The target is the DNA polymerase beta subunit of an unclassified member of the Mycoplasmatales, or possibly a single domain of that protein. Its partner here is a helical minibinder of 80 residues.

Target sequence: MNLQLEEKHWKIVHQILSKYPYKFYAYGSRVKGNASKFSDLDLCYREEVPLSTISQIREEFIESNLPFEVELVNWKHMRPRFRELIKEDLTRLD

Starting binder sequence: MTDEELFNRLLAIGLTNRPAIAAFVERVSAARDKIRAGASEDEQEAANRELYRSARENFEPEHHKRVRELLSEQFRAANQ

Here is the predicted structure of the unmutated complex.
């Protein structure tokens, strides 16, 4: 998995995301190899996920002990040019 | 980067409350000094969470991601 993320932090991310029957993808600096220790973890989803579920996932990340922010964005809401820029970098979590 | 450079970079993002920016720069400088003095990994993580909390409380939401990106640059430089 091409993801700059310490194992102790990966365990937290996996523990949260694995409770949900949806696929999540990373992009951004942690996939491109230029992340710092505290860079955001940029995630997106492509399936139709209820807004209440998205809110719950975001709250779980906020309440976690992760030292960085987790951004969770609907792929369909991204600007088309941005999607073209990152589509080859998408890395499925799990 | 220097405190003055960080201040100017925060203004360039679009932040407008200069006293809040100056206070935030001081908090970043204190965190950087702790890292240079050999703060443990747990102390560094706690310091970063506190800086992120401070940004959420003092700056507009539309700027938060850009502020966090700038902090990432700052801490890469501080490790030298």
């Amino acid at each position: 998995m091409n993801l700059q993320l310490e194992e102790k932090h990966w365990k937290i991310v996996h523990q949260i995301l694995s409770k949900y029957p949806y696929k999540f993808y990373a992009y951004g600096s942690r996939v491109k190899g230029n992340a710092s220790k505290f860079s955001d973890l940029d995630l997106c989803y492509r399936e139709e996920v209820p807004l209440s579920t998205i809110s719950q996932i975001r709250e779980e990340f906020i309440e976690s002990n992760l030292p960085f922010e987790v951004e969770l964005v609907n792929w369909k809401h991204m600007r088309p040019r941005f999607r073209e820029l990152i589509k080859e970098d998408l890395t499925r979590l799990d | 980067m220097t405190d003055e450079e960080l201040f100017n970079r925060l203004l360039a993002i679009g932040l407008t409350n200069r006293p809040a920016i100056a206070a935030f720069v001081e908090r970043v400088s204190a965190a950087r000094d702790k890292i240079r003095a050999g703060a443990s990994e747990d102390e560094q993580e706690a310091a970063n969470r506190e800086l992120y909390r401070s940004a959420r409380e003092n700056f507009e939401p539309e700027h938060h991601k850009r502020v966090r990106e700038l902090l990432s640059e700052q801490f890469r430089a501080a490790n030298q």

The site on the target is built mostly from loops. One runs from Ser36 to Asp40 and includes Lys37 and Phe38, while another runs from Ser64 to Glu69 and includes Pro67 and Phe68. Around them lie Glu6, the helical residues Lys8, His9 and Ile62, and the strand residues Asp42 and Glu71. All structures and binding outcomes described here are computed, with none measured at the bench.

Each step alters the parent sequence, meaning the best design so far, and is judged against it. The starting binder cannot be placed on the target with confidence.

The first step, E41Q, leaves computed binding about the same. The change swaps a carboxylate in the binder's third helix for a neutral amide of similar size. Neither version has a reliable position on the target, so there are no contacts to compare, and Glu41 stays.

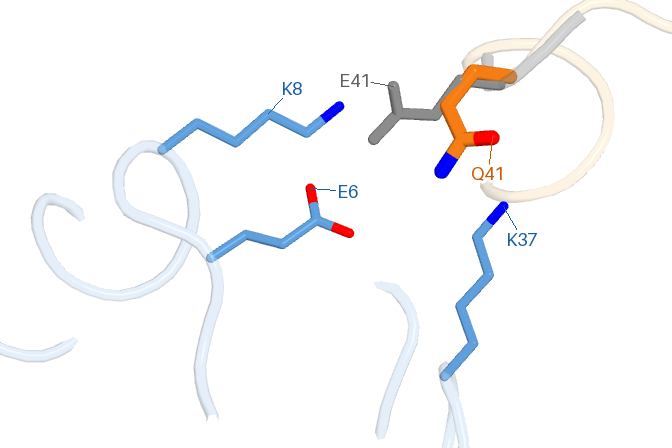
E41Q with target Glu6, Lys8 and Lys37; in the close-ups the old side chain is gray, the new one orange and target residues blue. Throughout, dashed lines are the polar contacts of just the one model drawn; the discussion ignores those that don't recur across predictions.

E45P/N48Q, in the same helix, is expected to reduce affinity. Proline lacks the backbone amide hydrogen that a helix uses for hydrogen bonding, which makes it a plausible cause. The complex remains uncertain, however, and the effect of proline cannot be separated from that of the longer amide at position 48.

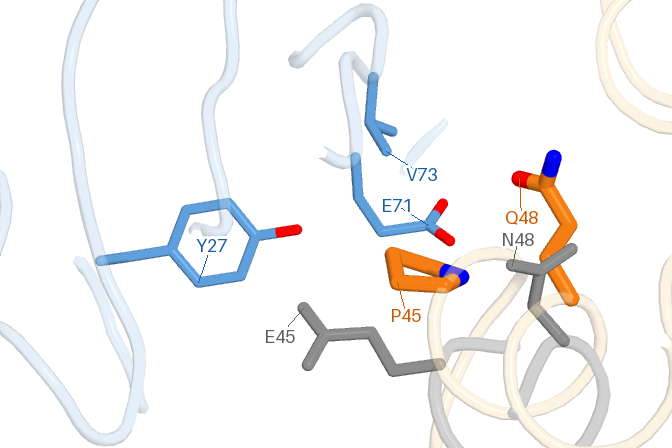
E45P/N48Q with target Tyr27, Glu71 and Val73, the two binders superposed.

With R56T/R68M, computed binding goes down. The binder gives up an arginine in its third helix and another in its fourth, losing reach and positive charge. That could matter at a site with acidic residues, but no trustworthy contacts are available to show it. Both arginines stay.

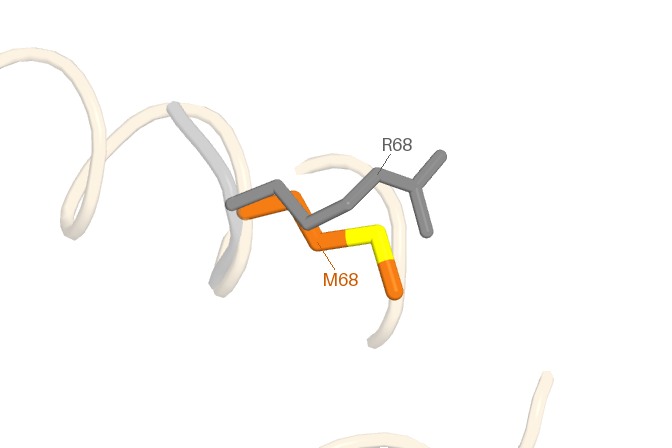
R68M in the superposed binders, with no target residue near enough to be drawn.

K65Q/S72M brings a predicted loss. In the binder's fourth helix, a neutral amide replaces a positive charge and a longer, nonpolar side chain replaces a small hydroxyl. The binder's placement is still unresolved, so the cause is open, and the starting design remains the parent sequence.

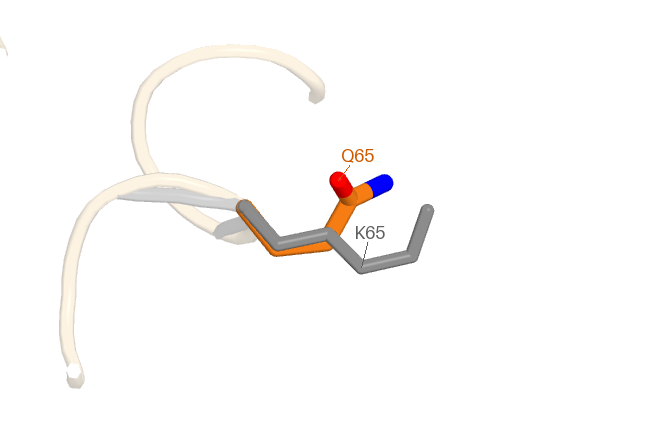
K65Q in the superposed binders, with no target residue near enough to be drawn.

E45D/F75L is expected to enhance affinity greatly, and the binder now takes up a well-defined position. From its third helix, Asp45 forms a salt bridge with target Lys8, hydrogen bonds to His9 and rests against Pro67. From its fourth, Leu75 lies against target Ser36 and Phe38.

An acid suits the lysine and histidine, and leucine offers a nonpolar surface to the target's aromatic ring with less bulk than phenylalanine. This step alone cannot divide the credit between the changes. Both enter the parent sequence.

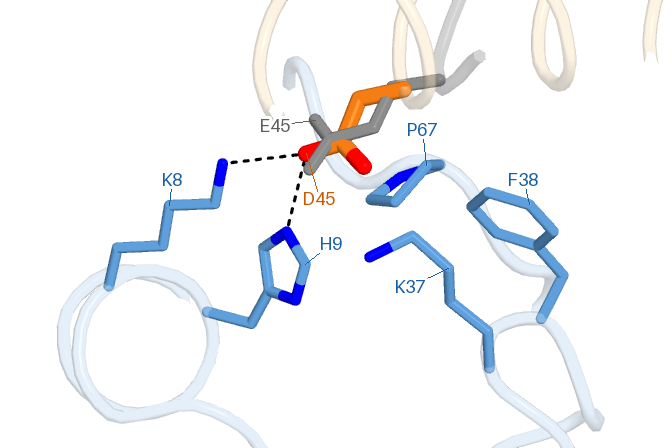
E45D with target Lys8, His9, Lys37, Phe38 and Pro67.

Computed binding falls steeply with D45V/R68N, and the complex becomes uncertain again. Valine cannot reproduce the polar bonds from binder Asp45 to target Lys8 and His9. Asparagine has neither the length nor the charge of binder Arg68, which forms salt bridges with target Asp40 and Glu71 and lies along Glu69. Charge pairing is thus removed from both helices at once, and either removal could account for the result. The pair is dropped.

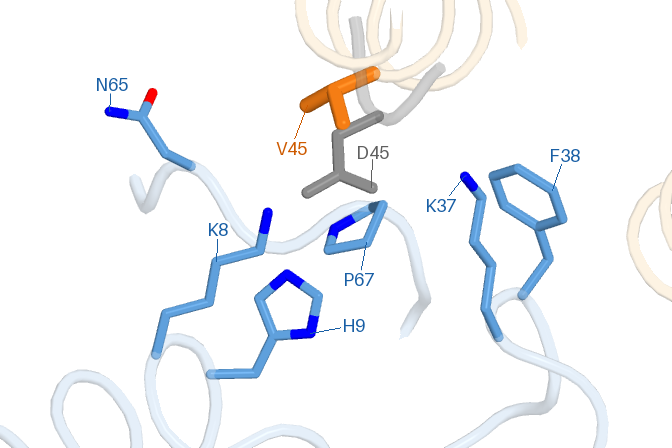
D45V with target Lys8, His9, Lys37, Phe38, Asn65 and Pro67.

Y52L/R76D gives a predicted gain. In the binder's third helix, Tyr52 contacts target Phe68 and hydrogen bonds to the backbone of Phe38. Leucine keeps the nonpolar contact and gives up the hydrogen bond, which therefore appears dispensable. At binder position 76, aspartate touches target Ser36 just as arginine does, despite the reversed charge. A more compact fit against Phe68 is one possible explanation, though neither change is tested alone. Both are carried forward.

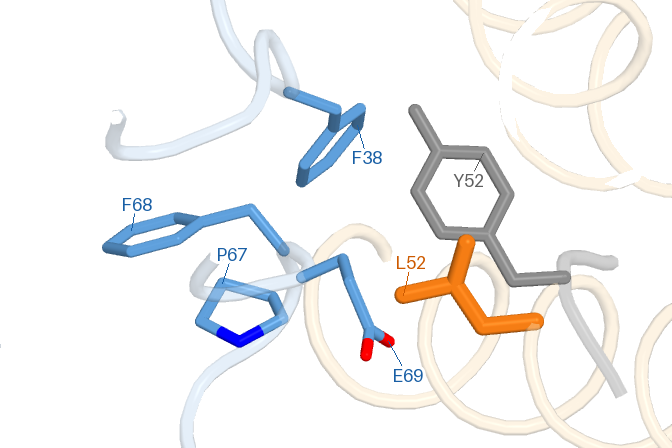
Y52L with target Phe38, Pro67, Phe68 and Glu69.

R49Y/D76M is expected to reduce affinity. Binder Arg49, in the third helix, stretches along target Asn65, Leu66 and Pro67 and hydrogen bonds to the backbone of Asn65. Tyrosine bonds to Asn65 and the backbone of Ile62 but no longer covers Leu66 or Pro67. Binder Met76 still touches target Ser36. Elsewhere, binder Arg56 reaches target Ile62, while binder Gln44 leaves target Lys37.

A flexible arginine may follow this loop better than a rigid ring, although the loss of the acid at position 76 could also contribute. Neither change is kept.

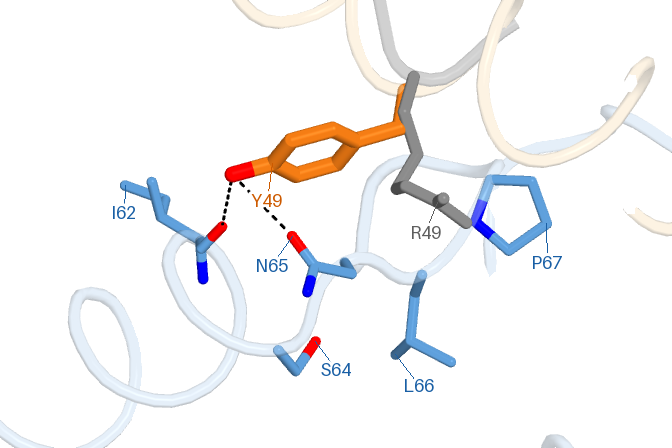
R49Y with target Ile62, Ser64, Asn65, Leu66 and Pro67.

S72Y lowers computed binding. Binder Ser72 only grazes target Ser36, Phe38 and Ser39, whereas tyrosine presses against Phe38 and Ser39 and hydrogen bonds to Asp40 and the backbone of Phe38. These added contacts do not explain the loss. Perhaps a large ring here keeps the fourth helix from settling against the loop. The parent sequence retains serine.

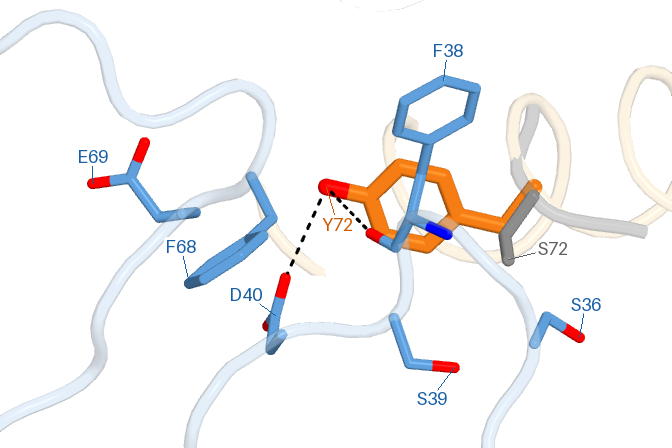
S72Y with target Ser36, Phe38, Ser39, Asp40, Phe68 and Glu69.

A predicted loss follows from N48R. Binder Asn48 sits where the two target loops meet, touching Phe38 and hydrogen bonding to the backbone of Pro67. Arginine contacts both residues and bonds to both backbones, but binder Gln44 loses contact with target Lys37, and binder Lys65 loses its salt bridge to target Asp42. Fitting a large charged group beside these nonpolar side chains may cost more across the interface than it returns locally. The change is set aside.

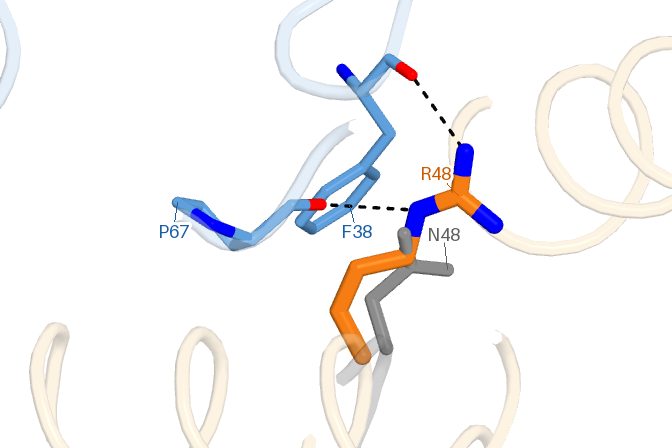
N48R with target Phe38 and Pro67.

N48L/R49M is expected to reduce affinity sharply, and the variant has no dependable placement. In the parent sequence, Asn48 and Arg49 hydrogen bond to the target backbone at Pro67 and Asn65, respectively. Neither new side chain can donate such a bond, so this part of the helix may lose its hold on the loop. The branched shape of leucine could also be at fault, and the paired changes leave the question open. Neither is adopted.

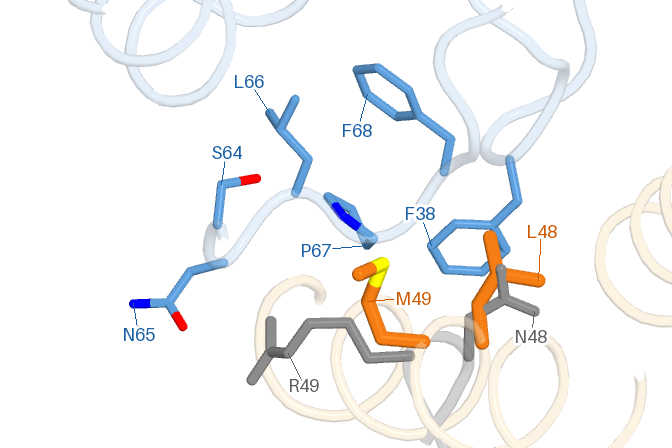
N48L/R49M with target Phe38, Ser64, Asn65, Leu66, Pro67 and Phe68, the two binders superposed.

Computed binding goes up with D45E, which restores the starting residue. Binder Glu45 keeps the interactions with target Lys8, His9 and Pro67, and its extra methylene lets it touch Phe38. The added reach seems to outweigh a close approach to the like charge of target Glu6, as well as the loss of the salt bridge from binder Asp42 to target Lys8 and the contact from binder Gln44 to target Lys37.

Glu45 joins the parent sequence. The result also suggests that F75L drove the earlier predicted gain from E45D/F75L, although the surrounding sequence has since changed.

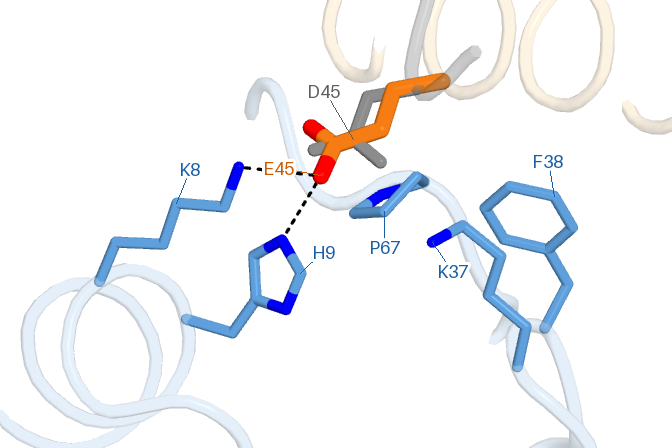
D45E with target Lys8, His9, Lys37, Phe38 and Pro67.

L52Y/K65R produces a large predicted loss. Binder Tyr52 regains its hydrogen bond to the backbone of target Phe38 and touches Phe68 and Glu69. Binder Arg65 keeps the salt bridges that lysine makes with target Asp40 and Asp42, and also leans on Asp40. Meanwhile, binder Arg68 loses its close packing with target Asp40, as does binder Gln44 with target Phe38.

The contacts do not readily explain so large an effect. Both replacements are bulkier, so crowding is possible, and a preference for leucine at position 52 would agree with the Y52L/R76D step. Leu52 and Lys65 stay.

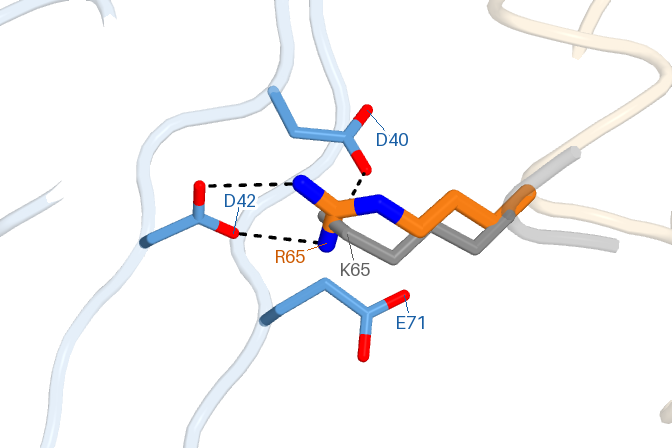
K65R with target Asp40, Asp42 and Glu71.

E41Q, now made in the current parent sequence, has little effect on computed binding. Binder Glu41 forms a salt bridge with target Lys37 but lies near the negative charge of Glu6. Glutamine removes both the attraction and the repulsion and hydrogen bonds to Lys37, as binder Gln44 now does too. The effects plausibly cancel, and glutamate is retained.

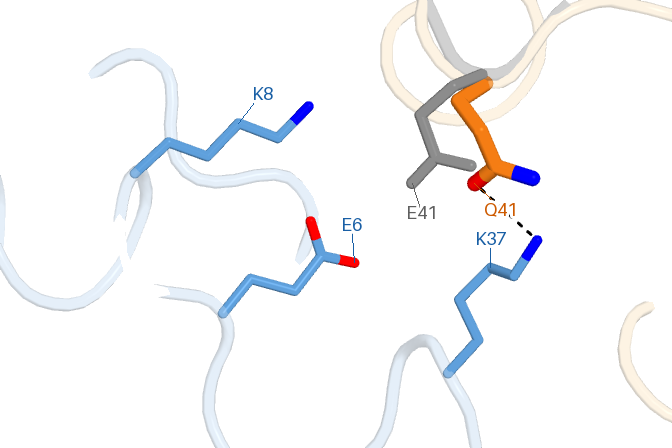
E41Q with target Glu6, Lys8 and Lys37.

With Q44F/S72F, computed binding drops markedly. Binder Phe44 contacts target Phe38, as glutamine already does, and binder Phe72 lies against target Phe38 and Ser39. Binder Leu52 gains a contact with target Glu69, but in the fourth helix Arg68 and Asp76 lose their packing against target Asp40 and Ser36, respectively. Together with S72Y, this suggests that a ring at position 72 disturbs the seating of that helix, though Phe44 may share the blame. The parent sequence is unchanged.

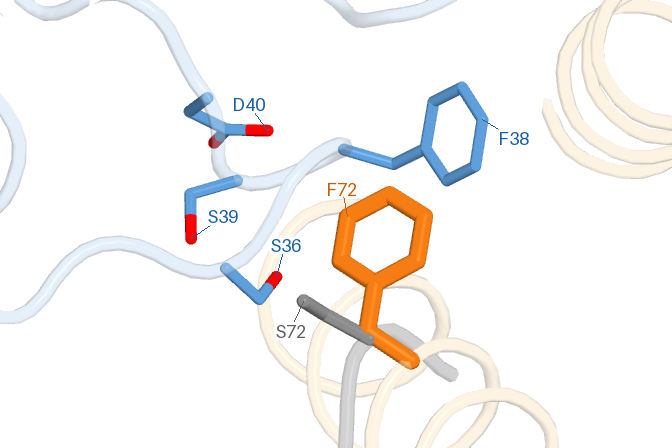
S72F with target Ser36, Phe38, Ser39 and Asp40.

N48F is expected to reduce affinity. The new ring touches target Phe38 but gives up the hydrogen bond to the Pro67 backbone, with no contact there to replace it. Binder Ser72 gains contact with Phe38, while binder Gln44 and Glu45 lose theirs, and the salt bridge from binder Glu41 to target Lys37 disappears. A rigid ring seems poorly shaped to engage both loops, and it is not kept.

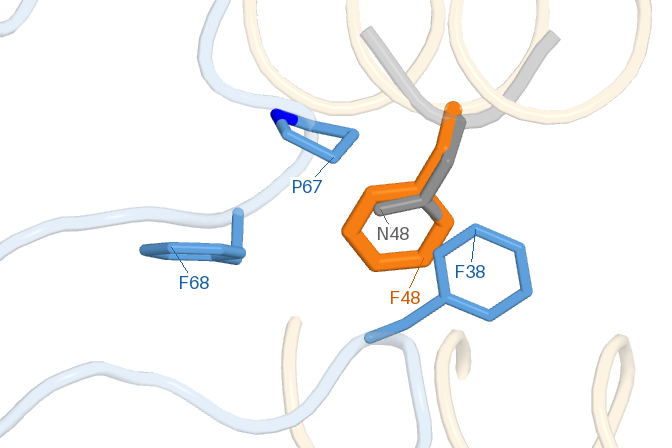
N48F with target Phe38, Pro67 and Phe68.

S29A is predicted to be essentially neutral. The position lies in the binder's second helix, where neither serine nor alanine makes lasting contact with the target. Binder Gln44 and Leu75 lose their contacts with target Phe38 in this model, a reminder that individual contacts can come and go without moving the overall result. Serine stays.

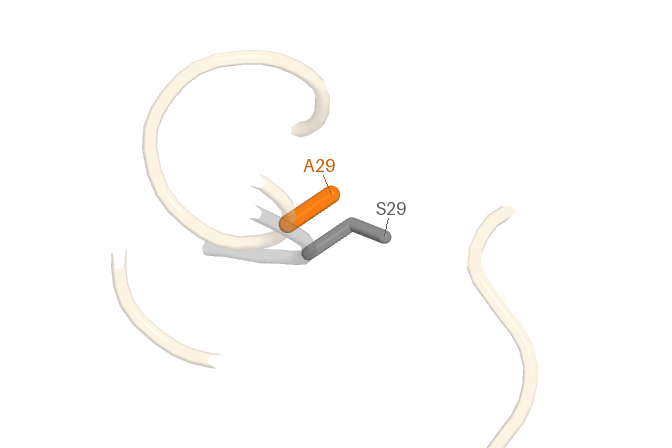
S29A, with no target residue near enough to be drawn.

Computed binding holds steady with R56A. Binder Arg56 touches target Ile62 and forms a salt bridge with Glu69, and alanine reaches neither. Binder Lys65, however, picks up a contact and a salt bridge with target Glu71. Either this compensates or Arg56 contributes little to begin with. The parent sequence keeps arginine.

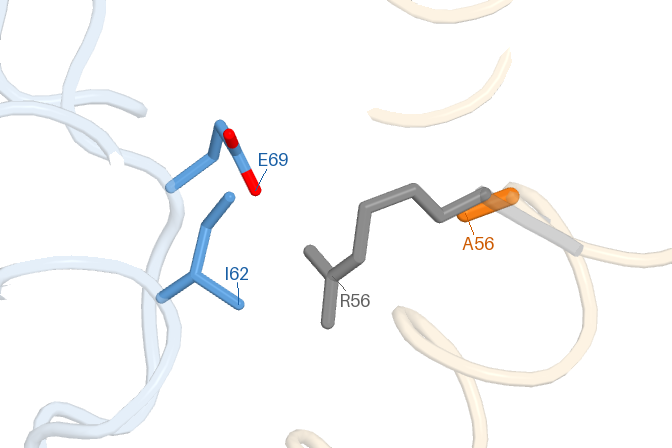
R56A with target Ile62 and Glu69.

N48M is expected to enhance affinity. Methionine exchanges the backbone hydrogen bond of asparagine for nonpolar contact with target Pro67 while still touching Phe38. Binder Gln44 and Asp76 gain hydrogen bonds to target Lys37 and Ser36, respectively. Binder Gln44 and Glu45 release target Phe38, and binder Arg49 releases target Pro67.

Unbranched, flexible and uncharged, methionine can plausibly fit between the loops in a way that arginine and phenylalanine cannot. Its success also suggests that the predicted loss from N48L/R49M involves more than the missing asparagine hydrogen bond. Met48 is kept.

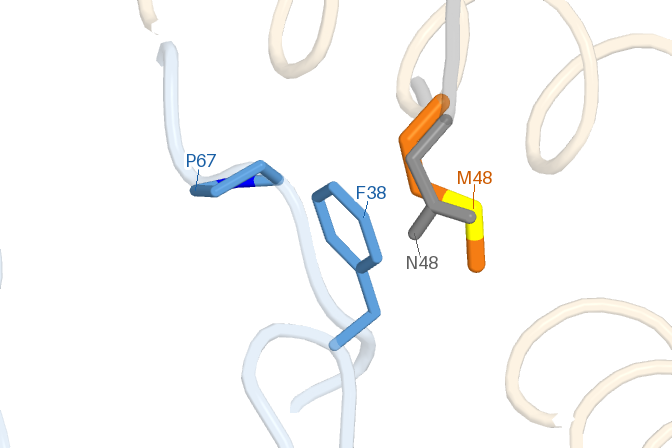
N48M with target Phe38 and Pro67.

This variant is the best of the series. It differs from the start by N48M/Y52L/F75L/R76D, with far better computed binding and a confidently modelled interface.

Final binder sequence: MTDEELFNRLLAIGLTNRPAIAAFVERVSAARDKIRAGASEDEQEAAMRELLRSARENFEPEHHKRVRELLSEQLDAANQ

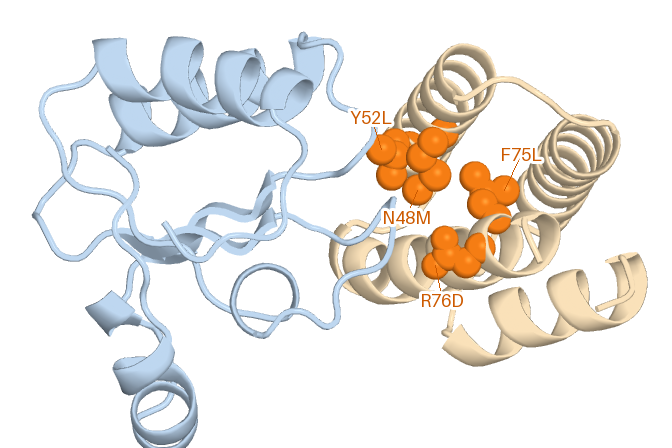
The whole final complex, with the target pale blue, the binder pale orange and the side chains that differ from the start as orange spheres.

For this target, the predictions favor a binder whose third and fourth helices present a nonpolar center flanked by complementary charges. The center takes medium-sized side chains: Met48 against target Phe38 and Pro67, Leu52 against target Phe68, and Leu75 against target Phe38. Of these, only methionine is supported by a single change. On one flank, binder position 45 favors glutamate over aspartate for meeting target Lys8 and His9, and binder Arg49 holds the target backbone at Asn65. On the other, binder Lys65 and Arg68 meet the acidic patch of target Asp40, Asp42 and Glu71. Polar side chains complete the rim, with binder Ser72 and Asp76 bonding to target Ser36, and binder Gln44 to target Lys37. Binder positions 29, 41 and 56 tolerate the changes tried.

The predictions disfavor arginine or phenylalanine at binder position 48 and an aromatic ring at 72. On the weaker evidence of paired changes, they also disfavor rings at 44, 49, 52 and 75, proline in the third helix, and removal of the charges at 45, 49, 65 and 68. Across this site, side chains that fit the loops tend to fare better in the models than bulkier ones that merely add contacts.